The target is a capsular biosynthesis protein from Actinomycetes bacterium.

Target sequence: MKDNDKKRLVMDLDGTLCHPKPIGGTYADCAPRLDVIQRLREFQRAGYYIIISTSRQVRTYGGRVGLLNVETLPGVLDWLQRHDVPYDEVEVAKPWCGFEGFYVDDRAIRPSEFLRNNEDELLDLIRHETEG

Starting minibinder sequence: SSDLSESTKESIKEQAKELVKKYVEENDVPESEITFPEDAEIEKGGTKKTPNATATYWYNESKGKPSAVLQFTKPDGEEVYFFIPNVN

Predicted complex (target, then binder):
Amino acid sequence: MKDNDKKRLVMDLDGTLCHPKPIGGTYADCAPRLDVIQRLREFQRAGYYIIISTSRQVRTYGGRVGLLNVETLPGVLDWLQRHDVPYDEVEVAKPWCGFEGFYVDDRAIRPSEFLRNNEDELLDLIRHETEG
Amino acid sequence: SSDLSESTKESIKEQAKELVKKYVEENDVPESEITFPEDAEIEKGGTKKTPNATATYWYNESKGKPSAVLQFTKPDGEEVYFFIPNVN
């Protein structure tokens, strides 16, 4: 289904909606970043279509979407629901950037920017990249 | 919050201290810069920082297996997360 009339928000999971997997625990035990989740609820109320996109366990399962659907997705959905995280879609198998890699994108917003800025300010950050 | 007993909070604090002590010893963190505040607030997210180290926990409410996650912030600002099982 396409929703061309709604603004879209693509949200990362590990390190963004939750803190890293704790020593001695599993992904089910990831602590939520409550401030990020609360901010996301504000955008849901503003009418955003929310897509959760995660590279969780992509290295583990070699990027095989079928394995990720079976082994990773159920736990992701359970965690999101337990912590009342809003979403319309969930996508596994986002390309993993490696242990020391990074993502480059002109529309990227860091979690700290997401927390400190309102919608208009975030859009200005994006425009500044294209104008500067 | 008020949904955790004082004995549960004390159990979390004691387990957290032990985990941090082991981590500090295993990773050559300068112990002289580590202070676990005796009055640290145990709740969902965030504590007020007054010493070199901060402890924050997240209570796992699902499935009737209460547990916590400790956030330990090292003097250099690096955050480490520990699982604390069986917080009752």

None of these binders has been made or tested; all structures and binding effects are predictions.

## Step 1: Position 56

The swap p.Thr56Ile replaces a residue in the binder's second strand that makes no stable target contact. Predicted affinity increases relative to the starting design, and this variant becomes the current lead. Ile56 makes no lasting contact either, so any benefit may be indirect, perhaps through stabilizing the strand.

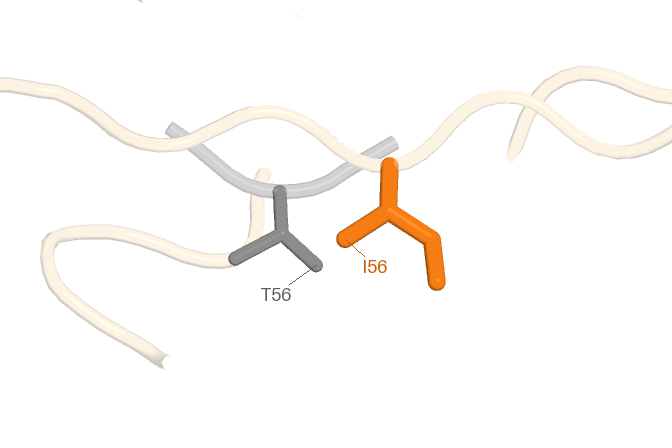
The p.Thr56Ile site, with the old side chain gray and the new orange; target residues, blue in other close-ups, are too distant to appear. Each close-up shows one of several predicted models, with close polar atoms joined by dashes; the description keeps to bonds found in a majority of the models.

## Step 2: Positions 33, 59, 61 and 63

Here p.Tyr59Phe and p.Glu61Asn in strand 2 join the loop swaps p.Glu33Asp and p.Lys63Glu. None of the old residues steadily touches the target. Relative to the current lead, the set strengthens the predicted association and is carried forward.

Phe59 lies against target Asp29, Cys30, Ala31, Pro32 and His83, while binder Asn61 grazes target Arg82. Shedding the hydroxyl may help the ring settle there, although no swap can be credited individually.

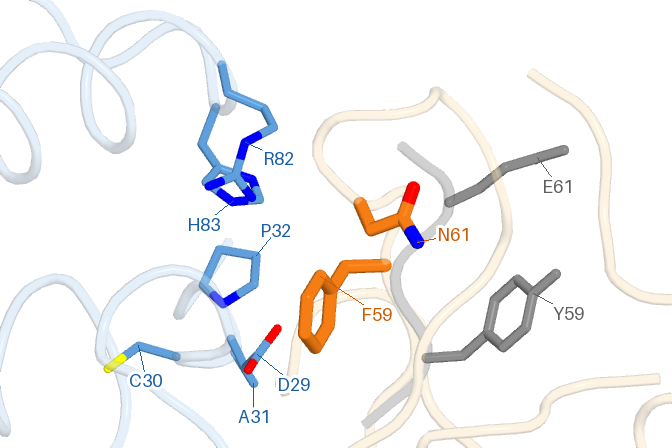
The swaps p.Tyr59Phe and p.Glu61Asn near target Asp29 to Pro32, Arg82 and His83, with the old binder overlaid on the new pose.

## Step 3: Positions 45, 57, 71 and 83

This step combines p.Gly45Asp, p.Tyr57Phe, p.Gln71Glu and p.Phe83Pro. Binder Gly45 brushes target Pro32 and Leu34; binder Tyr57 and, faintly, Gln71 touch target His19. In strand 4, Phe83 covers target Pro22, Gly24, Gly25 and Asp29 and hydrogen-bonds, backbone to backbone, with target Ile23.

If these swaps were made, binding would probably be severely compromised. No reliable complex emerges. Proline, lacking an amide hydrogen, may disrupt the backbone pairing, though the other swaps could contribute.

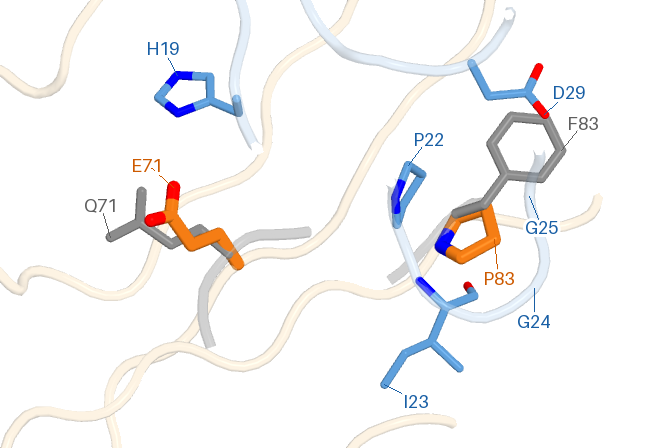
The swaps p.Phe83Pro and p.Gln71Glu, overlaid on the earlier pose near target His19, Pro22 to Gly25 and Asp29.

## Step 4: Positions 82 and 83

The swaps p.Phe82Lys and p.Phe83Asn replace two rings, the first touching target Ile23 and the second the surrounding loop. Given this pair, predicted binding drops sharply. The model cannot place the binder with confidence; polar side chains may be a poor match for this largely nonpolar patch.

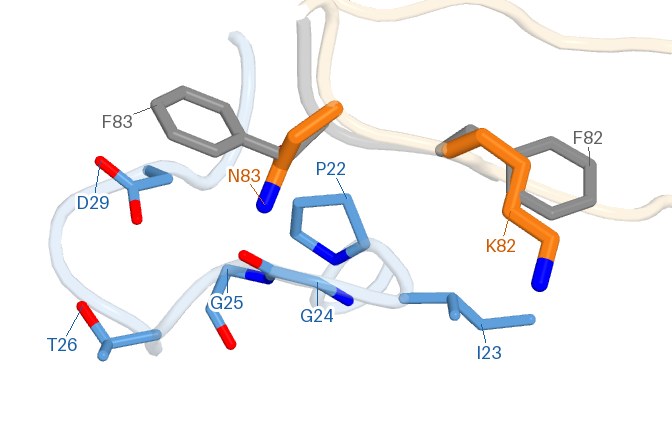
The swaps p.Phe82Lys and p.Phe83Asn, overlaid on the earlier pose near target Pro22 to Thr26 and Asp29.

## Step 5: Positions 47, 51 and 76

The binder's loops receive p.Thr47Val, p.Pro51Asp and p.Asp76Ser. Only Thr47 reaches the target, just grazing Asp35. For this variant, we'd expect binding to be stronger than the current lead's, and all three swaps are kept. Val47 rests against target Leu34 and Asp35. Trading a hydroxyl for a methyl plausibly suits the leucine, but that effect is not isolated.

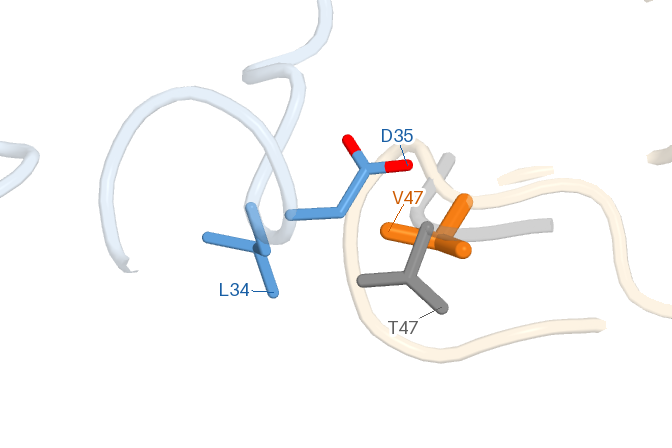
The swap p.Thr47Val beside target Leu34 and Asp35.

## Step 6: Positions 59 and 71

The binder takes p.Phe59Leu, at the ring spanning target Asp29 to Pro32, and p.Gln71Lys, at a faint contact with target His19. Predicted affinity decreases greatly relative to the current lead. Neither new residue holds a contact, and binder Gly46 loses its hydrogen bonds to target His19 and Pro32. Leucine may be unable to cover the surface that the flat ring does.

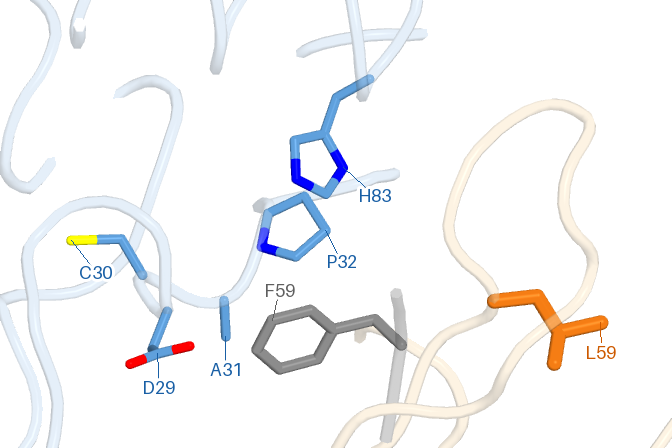
The swap p.Phe59Leu with target Asp29 to Pro32 and His83.

## Step 7: Positions 45, 81 and 82

Next come p.Gly45Ile, p.Tyr81Phe and p.Phe82Tyr. Binder Tyr81 hydrogen-bonds to target His19 and lies along Pro20 and Pro22; binder Gly45 skims target Pro32 and Leu34, and binder Phe82 meets target Ile23. Relative to the current lead, these swaps weaken the modelled association.

Both rings keep their packing and Ile45 adds some, but Phe81 cannot form the hydroxyl's bond to target His19, and binder Gly46 loses its hydrogen bonds. Either loss could matter.

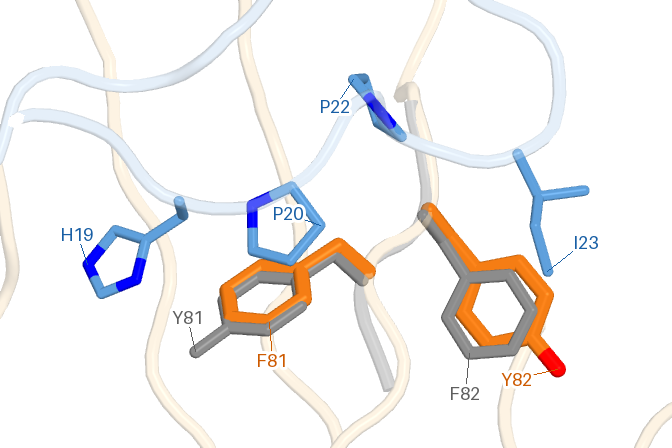
The swaps p.Tyr81Phe and p.Phe82Tyr against target His19, Pro20, Pro22 and Ile23.

## Step 8: Positions 44, 57 and 83

The swaps are p.Lys44Arg, p.Tyr57Met and p.Phe83Ala. On the target, the old side chains respectively graze Leu34, touch His19 and Ala31, and cover Pro22, Gly24, Gly25 and Asp29. If these swaps were made, binding would probably be about unchanged, so the current lead stays.

Met57 retains the tyrosine's partners, while Ala83 keeps only target Pro22 and the backbone bond to Ile23. This suggests that the backbone at binder position 83 matters more than the ring.

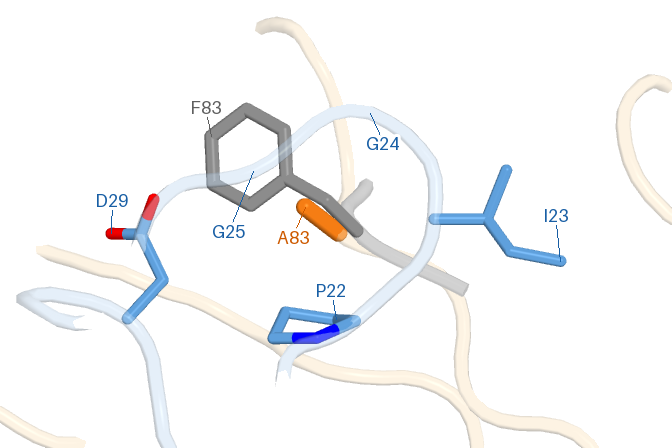
The swap p.Phe83Ala beside target Pro22 to Gly25 and Asp29.

## Step 9: Positions 50 and 75

The swaps p.Thr50Glu and p.Pro75Lys alter loop residues with no persistent target contact. Given both, predicted binding rises, and they join the current lead.

Neither new residue engages the target. Elsewhere, binder Gly45 and Ser62 gain hydrogen bonds to the backbones of target Leu34 and Ala28, respectively, and binder Lys48 reaches target His19, while binder Val47 leaves target Leu34. The loops may settle differently, but the contacts do not reveal why.

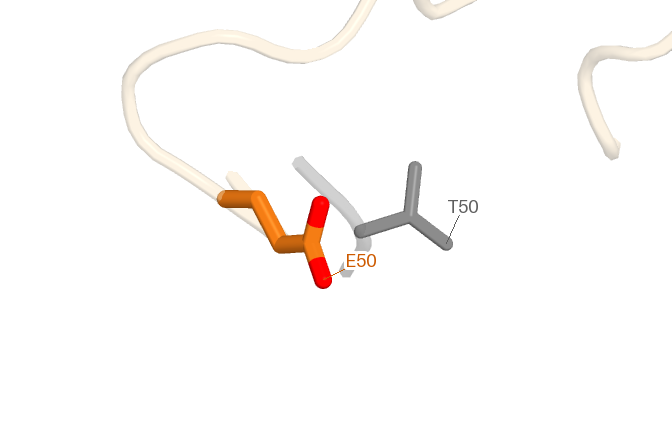
The p.Thr50Glu site, with the old binder overlaid on the new pose and no target residue near enough to draw.

## Step 10: Positions 59, 82 and 83

Three phenylalanines change through p.Phe59Tyr, p.Phe82Leu and p.Phe83Tyr. The first spans target Asp29 to Pro32, and the others meet the target loop around Ile23. We'd expect this variant to bind far more weakly than the current lead.

Leu82 and Tyr83 keep the same partners. Tyr59 hydrogen-bonds to the backbone of target Asp29 but packs less widely, and binder Asn61 loses its bond to that aspartate. The hydroxyl may displace the ring, consistent with step 2.

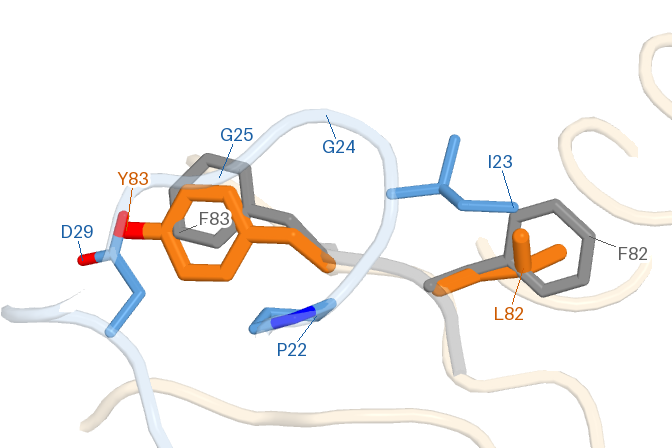
The swaps p.Phe82Leu and p.Phe83Tyr with target Pro22 to Gly25 and Asp29.

## Step 11: Positions 45, 71, 81 and 82

This variant carries p.Gly45Phe, p.Gln71Thr, p.Tyr81Asn and p.Phe82Ile. On the target, the old residues respectively bond to Leu34's backbone, brush His19, engage the His19 to Ile23 loop, and touch Ile23. Computed affinity decreases greatly relative to the current lead.

Asn81 loses target His19 and Pro20, and the backbone bonds from binder positions 45 and 46 vanish. The missing ring and a crowded glycine site are both plausible causes.

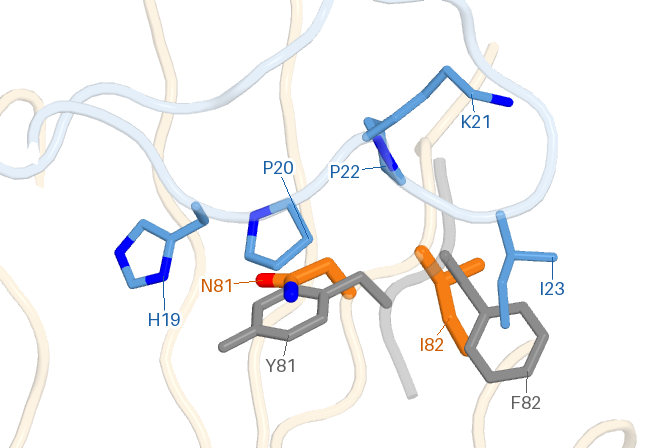
The swaps p.Tyr81Asn and p.Phe82Ile along target His19 to Ile23.

## Step 12: Positions 60 and 82

Here p.Asn60Gly removes a side chain that skims target Arg82 and His83, and p.Phe82Leu replaces the ring on target Ile23. Relative to the current lead, the pair weakens the predicted association. Local contacts persist, but binder Gly45 and Ser62 each lose a hydrogen bond. Glycine may loosen strand 2, or leucine may fit less well.

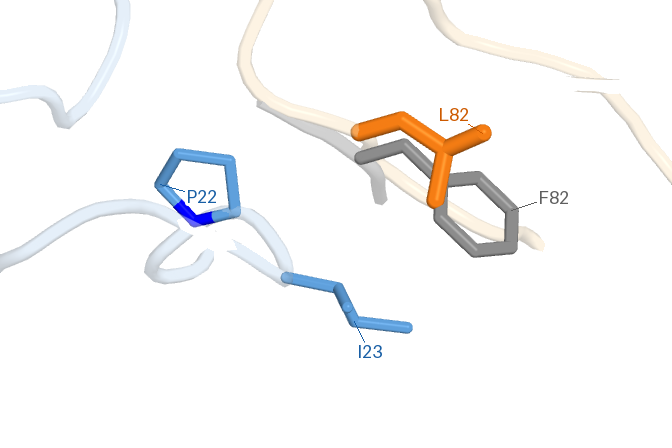
The swap p.Phe82Leu beside target Pro22 and Ile23.

## Step 13: Positions 59, 61 and 63

The swaps are p.Phe59Thr, p.Asn61Met and p.Glu63Asp. The old residues respectively cover target Asp29 to Pro32, hydrogen-bond to target Asp29 and Arg82, and touch target Ala28. If these swaps were made, binding would probably be badly compromised.

Thr59 touches only target His83, Met61 forms neither bond, and Asp63 loses contact. Losing packing and polar anchors together likely accounts for the decline.

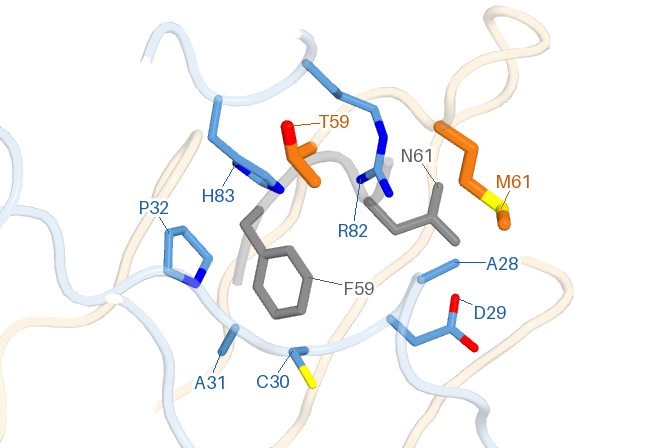
The swaps p.Phe59Thr and p.Asn61Met near target Ala28 to Pro32, Arg82 and His83.

## Step 14: Position 81

Alone, p.Tyr81Gln replaces the ring that lies against target His19, Pro20 and Pro22. Given this swap, predicted binding drops steeply. Gln81 still hydrogen-bonds to target His19 and Ile23 but loses Pro20, and the binder's Gly45 to Val47 loop sheds contacts. Hydrogen bonding apparently cannot substitute for an aromatic face against the prolines.

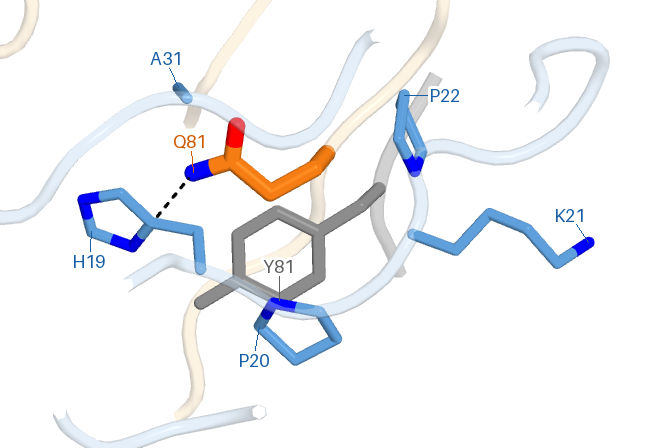
The swap p.Tyr81Gln with target His19 to Pro22 and Ala31.

## Step 15: Positions 57 and 83

The swap p.Tyr57Arg changes a ring touching target His19 and Ala31, while p.Phe83Tyr changes the one over target Pro22, Gly24, Gly25 and Asp29. We'd expect much weaker binding than the current lead's. Tyr83 keeps its contacts, whereas Arg57 holds none. Since methionine appears tolerated in step 8, the charge may be the problem.

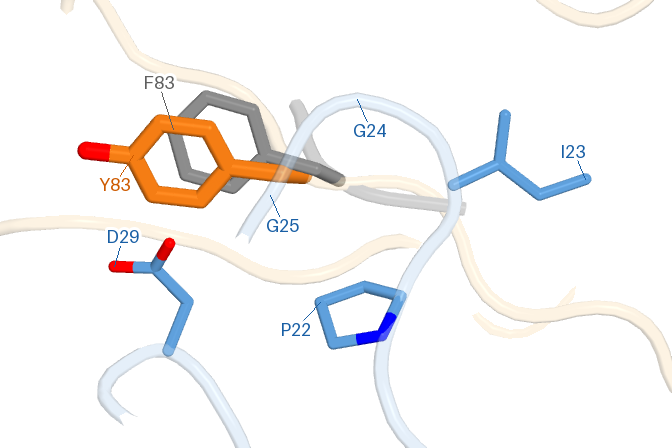
The swap p.Phe83Tyr against target Pro22 to Gly25 and Asp29.

## Step 16: Positions 43 and 59

The binder receives p.Glu43Asp, at a strand 1 site without stable target contact, and p.Phe59Leu, over target Asp29 to Pro32. Predicted affinity decreases greatly relative to the current lead. Asp43 gains nothing, and Leu59 retains only target Pro32, again suggesting that this surface needs the ring.

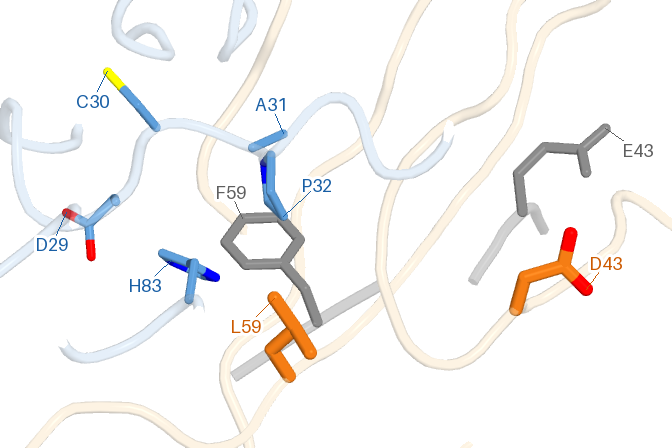
The swaps p.Glu43Asp and p.Phe59Leu, with target Asp29 to Pro32 and His83.

## What the predictions favor

The best design is the lead from step 9, which accumulates the swaps of steps 1, 2, 5 and 9. Its interface is confidently modelled, and it is predicted to bind far better than the start.

Final sequence: SSDLSESTKESIKEQAKELVKKYVEENDVPESDITFPEDAEIEKGGVKKEDNATAIYWFNNSEGKPSAVLQFTKKSGEEVYFFIPNVN

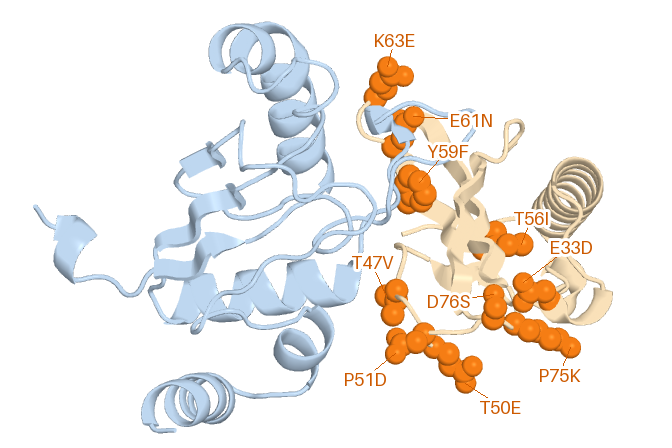
The final complex, with the target pale blue, the binder pale orange and side chains that differ from the start as orange spheres.

The predictions favor two aromatic anchors on the binder: Tyr81 against target His19, Pro20 and Pro22, and Phe59 across target Asp29 to Pro32. Only Tyr81 is tested alone, but every variant replacing Phe59 fares far worse. Binder positions 81 and 83 pair with the backbone of target Ile23, whose nonpolar side chain appears to suit binder Phe82. Binder position 57 seems to need an uncharged side chain, such as tyrosine or methionine, against target His19 and Ala31.

Around this core, the favored binder has Gly45 and Gly46 supplying backbone hydrogen bonds, Val47 touching target Asp35, and Asn61 and Ser62 bonding to target Asp29 and Ala28. Mostly on the evidence of combined swaps, the predictions argue against replacing either anchor, adding a side chain at binder position 45, placing charge at 57 or 82, or putting proline or a polar group at 83, where alanine appears tolerated.